# Fitting a helical minibinder to a CopG family protein

The target, a ribbon-helix-helix protein of the CopG family, offers a surface where aromatic and aliphatic side chains lie beside a strongly acidic tail. How can a binder cover the greasy parts while giving nearby charges and backbone groups suitable partners?

Target sequence: MPTISARIPEDLEAELEEYLESERINRSTAVRKLLAEGLNEWRRERAIDRFADGEVSLAKAAELAGVSVWEFADLVKEVDDAWVSADHLEADLDEL

Starting binder, 75 residues in three helices: SFLERYEKLADKALRRTADSDDEELRRLARQFKTDFDEFRRRAESPDESDEEELEQAFINLIDIAVALQRRIRAR

Predicted starting complex, target first:
């Protein structure tokens, strides 16, 4: 298992200590969990952006995000991406 | 509901594109309607469709809706 290290500001260290106490986990476990959660969120955001840009299909975007197509559709709805919205397609059709 | 919203959307797509000179636009609108009808059929008969077939129908519907919108905006 590779080791990583980083310097962090004192206020972030204080927040980490609060998190450790709240979750009752050790520092190594907490950092691993927080990093994984952050990377998962980053992958989801990228997948949404690529789907919105037409770079990937729904199935591929859901795969990249690590979720089902149903979950991915819910994520897109929550971001209110204009071009996947039925309201925006309707508006585009009305402009024809 | 999702079904009511997309039914109206697919019907509008057919009406608004019926007389278009853009053959690809007309094709995408007809495919959108076809894919919506297939999704609706499976969604309203859950005992007759497995989850994978419903999921694929949903994927097809959303992908064609995106393709249609992109074609409209590219004009």
């Amino acid at each position: 298992m590779p080791t990583i290290s980083a310097r962090i500001p004192e206020d972030l260290e204080a927040e980490l200590e609060e998190y450790l106490e709240s979750e009752r986990i050790n520092r190594s476990t907490a950092v691993r969990k927080l990093l994984a959660e952050g990377l998962n969120e980053w992958r989801r955001e990228r997948a949404i952006d690529r789907f919105a840009d037409g770079e990937v299909s729904l199935a591929k975007a859901a795969e990249l995000a690590g979720v089902s197509v149903w979950e991915f559709a819910d994520l897109v709805k929550e971001v209110d991406d204009a071009w996947v919205s039925a309201d925006h397609l309707e508006a585009d059709l009305d402009e024809l | 509901s999702f079904l009511e919203r997309y039914e109206k959307l697919a019907d509008k797509a057919l009406r608004r594109t019926a007389d278009s000179d853009d053959e690809e636009l007309r094709r995408l609108a007809r495919q959108f309607k076809t894919d919506f009808d297939e999704f609706r059929r499976r969604a309203e008969s859950p005992d007759e469709s497995d989850e994978e077939e419903l999921e694929q129908a949903f994927i097809n519907l959303i992908d064609i809706a995106v393709a249609l919108q992109r074609r409209i905006r590219a004009r």

All structures and binding effects here come from computation, not experiment. Each mutant carries substitutions in the binder and is compared with the parent, the best design so far.

## F58W and Q69I

Q: In the model, do F58W and Q69I tighten or loosen the complex?

A: They loosen it, and no reliable pose emerges. On the parent's third helix, F58 packs against target L58, W70 and A73, while Q69 hydrogen-bonds to target D92 and the W83 backbone. Tryptophan may crowd the first site, and isoleucine cannot make those bonds; either could be responsible.

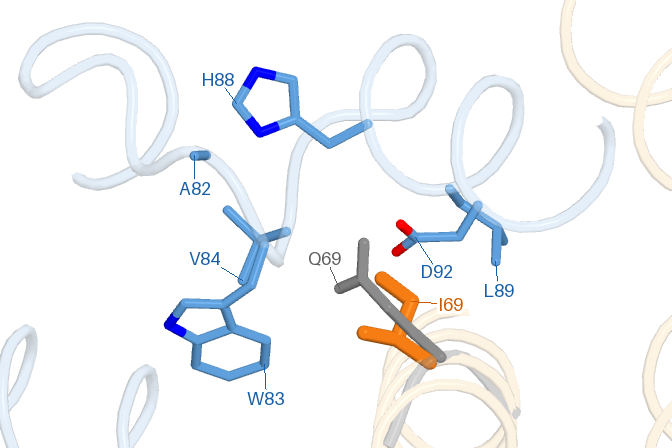
Q69I laid onto the parent's pose near target W83, L89 and D92, with the old side chain gray, the new one orange and target residues blue. The close-ups each come from a single predicted structure, whose polar contacts are dashed; the text goes by what most predictions agree on, which may be fewer bonds.

## R5K, E51K and R73L

Q: Are R5K, E51K and R73L predicted to help or hinder binding?

A: They hinder it, leaving the pose uncertain. Parent R5 forms salt bridges with target D87 and E90, and R73 with D92; E51 only grazes target W70. Lysine preserves the charge at position 5, but leucine removes it at 73, one plausible cost.

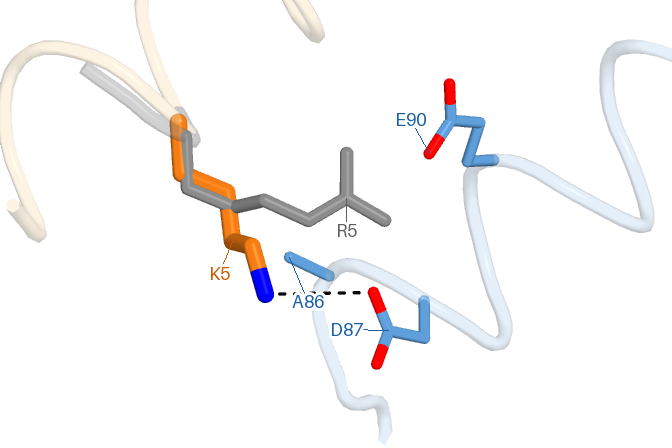
R5K beside target A86, D87 and E90.

## L9V and V66A

Q: Would L9V and V66A disrupt modelled binding?

A: No, they enhance it, and this mutant becomes the parent. On the first helix, V9 keeps target A86 and L89 but lets go of E90. On the third, A66 still touches target F51. Binder Y6 gains a hydrogen bond to the target's V84 backbone, while binder R70 loses target D53. Smaller side chains may let the helices settle differently.

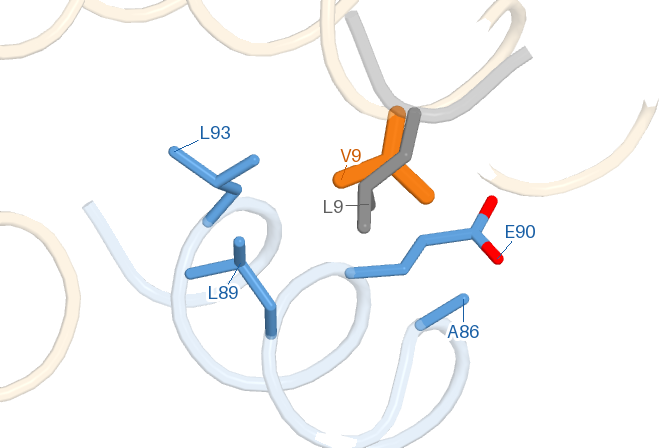
L9V beside target A86, L89, E90 and L93.

## F58I, D63F and Q69M

Q: Do F58I, D63F and Q69M tighten or loosen the predicted complex?

A: They loosen it greatly, and no dependable pose remains. The third helix gives up an aromatic ring against target W70, D63's hydrogen bond to the target's L58 backbone, and Q69's bonds to target V84 and D92. Hydrophobic replacements probably suit the polar sites poorly, though the effects cannot be separated.

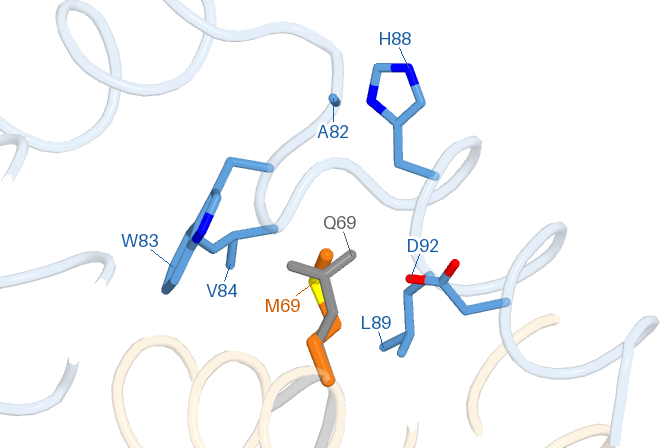
Q69M laid onto the parent's pose near target V84, L89 and D92.

## Y6F and A66P

Q: What is the computed verdict on Y6F with A66P?

A: A major hindrance, with no trustworthy pose. Phenylalanine lacks the hydroxyl that Y6 can offer the target's V84 backbone. The likelier culprit is proline, which may distort the third helix where it meets target F51.

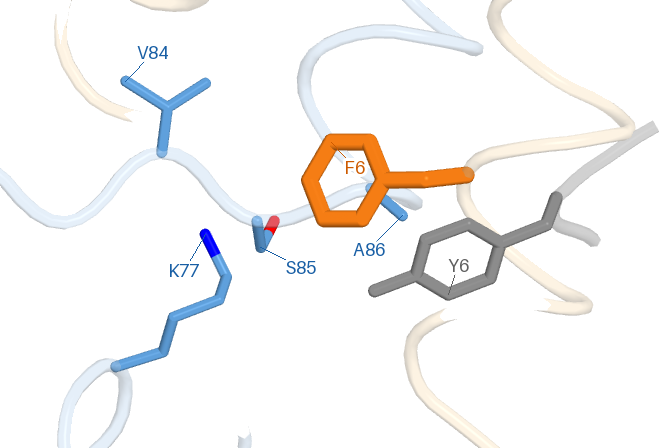
Y6F beside target V84, S85 and A86.

## R16L and F39K

Q: Would R16L and F39K disrupt predicted binding?

A: Yes, severely; the model finds no settled pose. Parent R16 hydrogen-bonds to the backbone of target L93, D94 and L96, which leucine's side chain cannot do. F39 hardly reaches target W70, but lysine there might also disturb the binder's own packing.

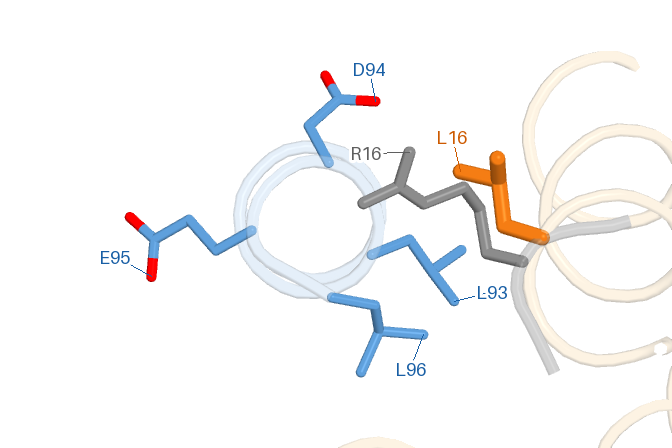
R16L beside target L93, D94 and L96.

## R5Y, L25I and L54I

Q: In the model, do R5Y, L25I and L54I tighten or loosen the complex?

A: Neither, so the parent stays. Y5 trades a salt bridge to target D87 for hydrogen bonds to D87 and E90, plus packing on A86 and D87. I25 loses target L96, while I54 keeps target W70. Position 5 apparently need not be charged.

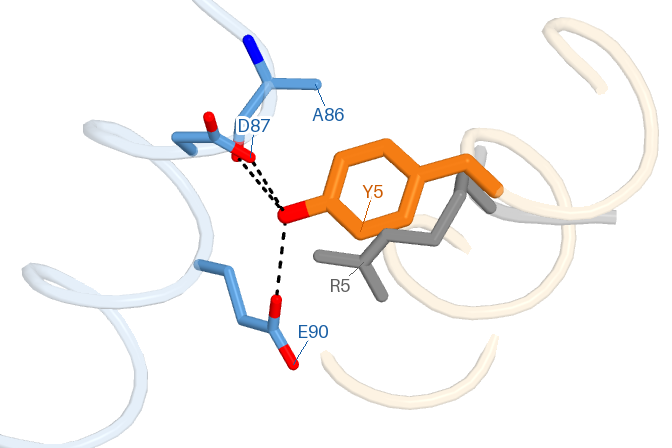
R5Y beside target A86, D87 and E90.

## K12H, F58Y and I72K

Q: Should K12H, F58Y and I72K be expected to help or hinder binding?

A: They hinder it. H12 replaces salt bridges to target E90 and D94 with a hydrogen bond to D94, and binder R5 loses its bridge to D87. Y58 keeps phenylalanine's partners but brings a hydroxyl to a greasy patch. K72 gains a bridge to target E95 while losing L93. No single cause stands out.

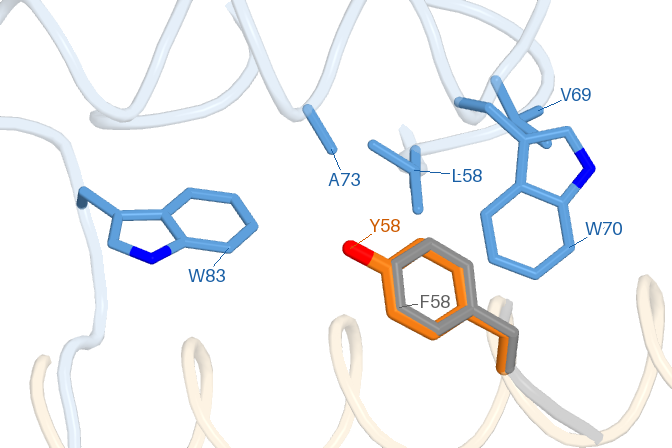
F58Y beside target L58, V69, W70 and A73.

## Y6M and L25Q

Q: Would Y6M and L25Q disrupt modelled binding?

A: No, it looks undisturbed, and the parent stays. M6 loses target V84 and A86, while Q25 still lies against L96. Binder R16 picks up target L93, and binder E55 leaves W70. The tyrosine's hydrogen bond seems dispensable.

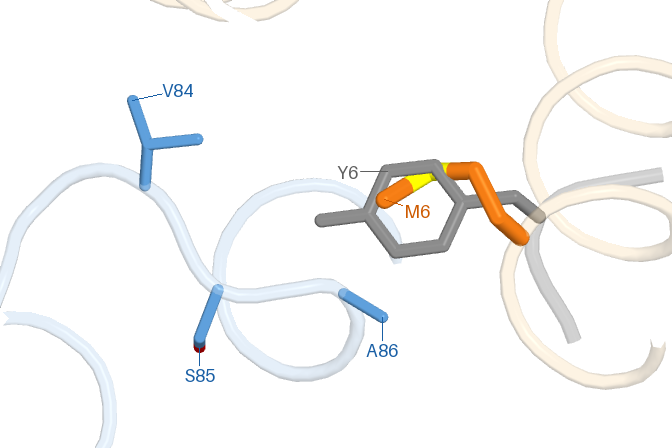
Y6M beside target V84, S85 and A86.

## R5Q, K12L and R70G

Q: Do R5Q, K12L and R70G tighten or loosen the computed complex?

A: They loosen it. Q5 loses the bridge to target D87, and L12 packs on E90 and L93 without bridging any acid. G70 abandons target F51 and G54, and binder R16 loses two backbone bonds. Removing three positive charges probably suits this acidic target poorly, and glycine may weaken the helix.

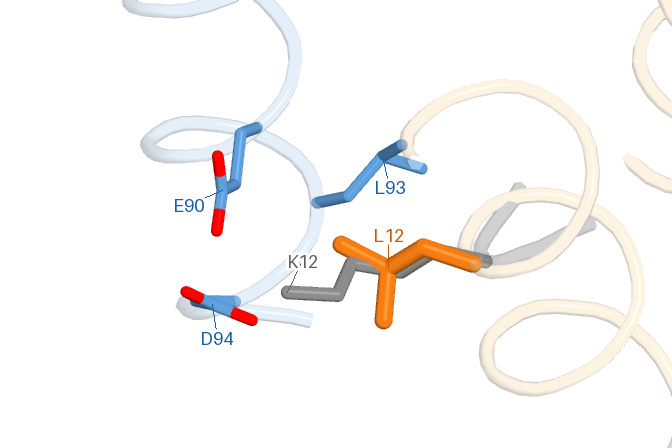
K12L beside target E90, L93 and D94.

## D63H and Q69M

Q: Are D63H and Q69M a predicted help or hindrance?

A: A serious hindrance, with no convincing pose. Parent D63 sits against target S57 and bonds to the L58 backbone, while Q69 bonds to target V84 and D92. This mutant fails with binder F58 intact, suggesting that at least one of these polar residues matters.

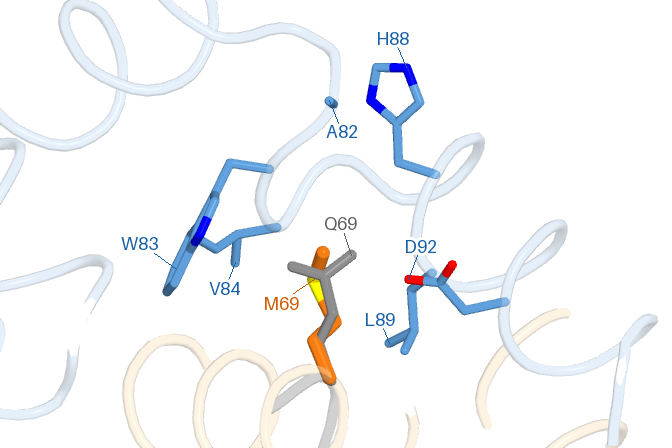
Q69M laid onto the parent's pose near target W83, V84 and D92.

## R5G, K8R and I72V

Q: Would R5G, K8R and I72V disrupt predicted binding?

A: No, they enhance it, giving a new parent. G5 surrenders target D87, but R8, one helical turn along, bridges both D87 and E90, where lysine reached only E90. Its broad guanidinium group may take over R5's job. V72 keeps target D92 and L96 but loses L93, and binder L68 slips off L89.

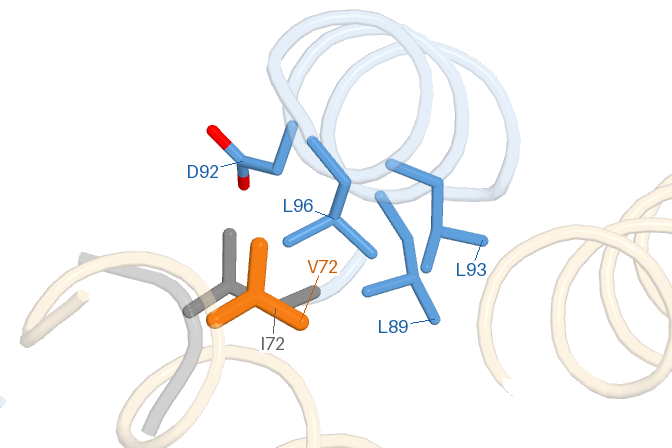
I72V beside target D92, L93 and L96.

## D11K, D37E and S45N

Q: In the model, do D11K, D37E and S45N tighten or loosen the complex?

A: Neither, and the parent stays. These positions, on the first helix, the second helix and a loop, make no lasting target contact before or after. Added positive charge seems to achieve little without a partner in reach.

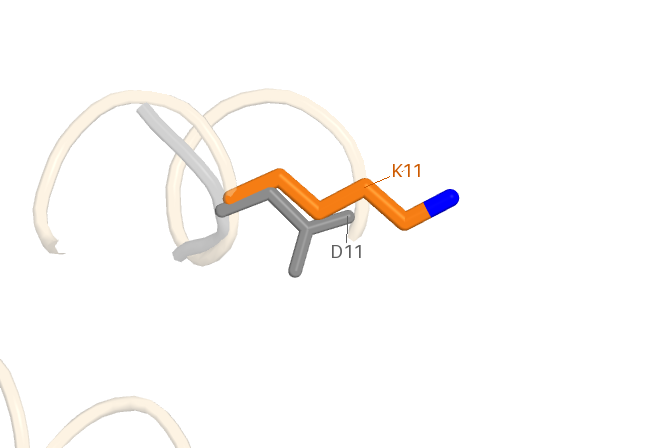
D11K, with no target residue near enough to draw.

## D63H, A65L and L68Y

Q: What is the computed verdict on D63H, A65L and L68Y?

A: A major hindrance, leaving the pose unresolved. Parent A65 and L68 only brush target L89, and larger side chains may not fit. D63H again removes the carboxylate that bonds to the target's L58 backbone, making it a recurring suspect, though it is never tested alone.

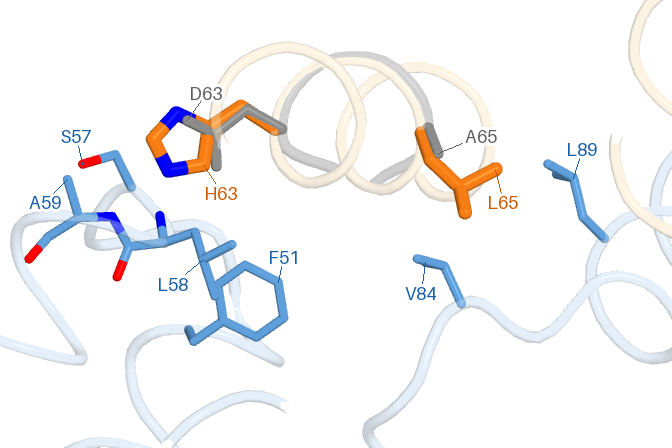
D63H and A65L laid onto the parent's pose near target S57, L58, V84 and L89.

## F39Y and I59A

Q: Would F39Y and I59A disrupt modelled binding?

A: No, they enhance it, and both are carried forward. Y39, on the second helix, touches target W70 less than phenylalanine did. Binder A59 keeps target L58 but releases target A59 and V69, while binder E51 gains a hydrogen bond to W70. Less bulk may let the third helix seat better, although the contacts do not establish this.

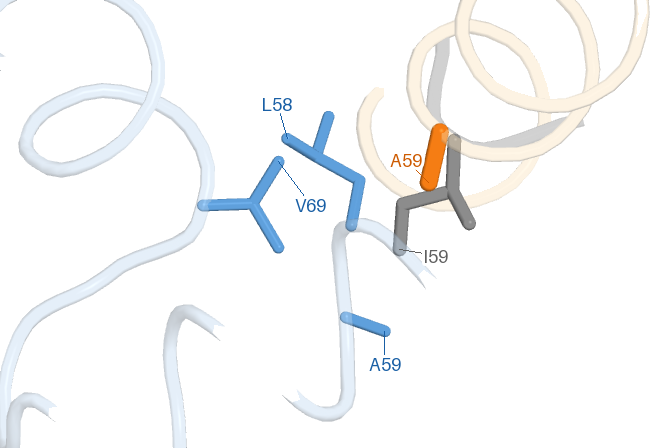
I59A beside target L58, A59 and V69.

## R71Y and R75Q

Q: Do R71Y and R75Q tighten or loosen the predicted complex?

A: Neither, so the parent stays. Position 71 has no stable target contact either way, and Q75 loses only a glancing touch on target L96. Binder K12 also leaves target L93. These two arginines appear peripheral.

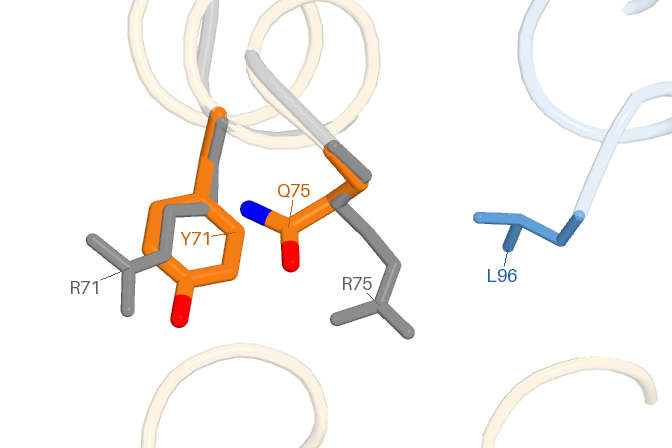
R75Q and R71Y, with target L96.

## K12H and I62V

Q: Are K12H and I62V expected to help or hinder binding?

A: Neither, really, and the parent stays. H12 packs on target E90 and L93 and hydrogen-bonds to D94, without lysine's salt bridges. V62 retains target F51, L58 and W83. Binder F2 gains target W83, and V72 regains L93. Histidine's tolerance here suggests that F58Y or I72K contributed to the earlier loss.

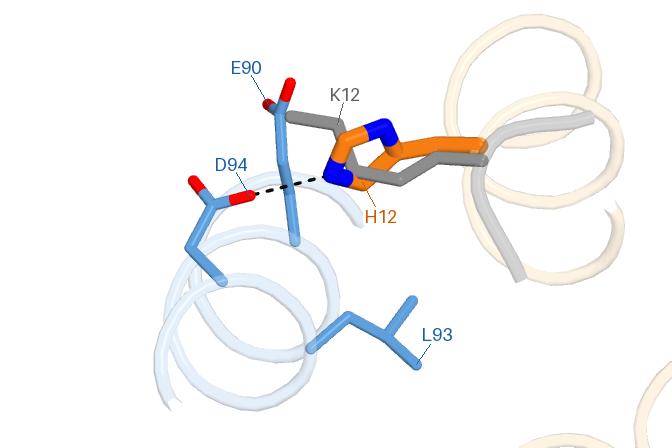
K12H beside target E90, L93 and D94.

## Y6M and A10S

Q: Would Y6M and A10S disrupt computed binding?

A: No, it looks undisturbed, and the parent stays. M6 merely skims target V84 and A86, position 10 stays out of contact, and binder I62 loses target F51. Tyrosine again appears optional, which points toward proline in the Y6F and A66P mutant.

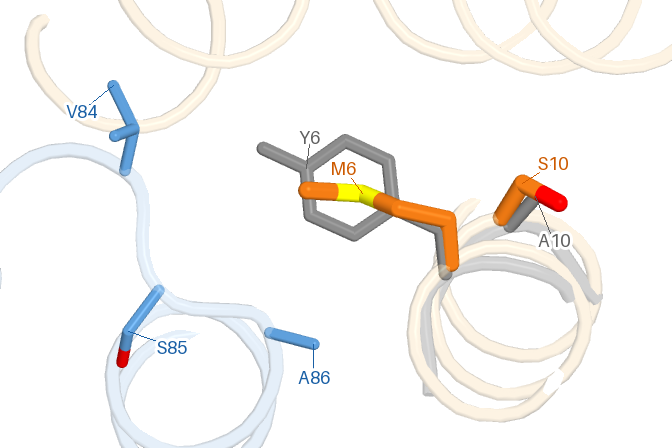
Y6M and A10S near target V84, S85 and A86.

## What this target wants

The best design carries R5G, K8R, L9V, F39Y, I59A, V66A and I72V. It is predicted to bind far better than the start, with a confidently modelled interface.

Final sequence: SFLEGYERVADKALRRTADSDDEELRRLARQFKTDFDEYRRRAESPDESDEEELEQAFANLIDIAAALQRRVRAR

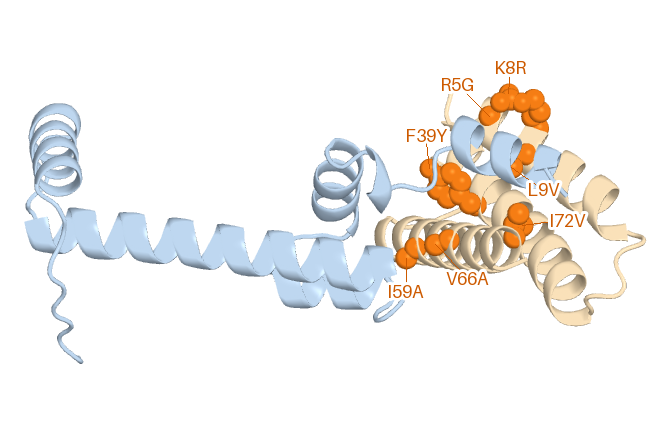
The final complex, with the target pale blue, the binder pale orange and side chains that differ from the start as orange spheres.

The predictions favor a hydrophobic face on the third helix, with binder L54, F58 and I62 covering the target patch formed by F51, L58, V69, W70 and W83. Valine also serves at 62. Compact side chains fare well at binder positions 9, 59, 66 and 72, although each arrived with other substitutions.

Around that face, the models favor precise polar partners: binder D63 for the target's L58 backbone, Q69 and R73 for target D92, and E51 for target W70. On the first helix, R8 pairs with target D87 and E90, lysine or histidine at 12 meets D94, and R16 holds the backbone of the target's tail. Binder positions 5, 6 and 25 are more forgiving.

The predictions argue against replacing F58, D63 or Q69, putting leucine at 12, 16 or 73, enlarging 65 and 68, or placing proline in the third helix. Each warning rests on substitutions made in combination.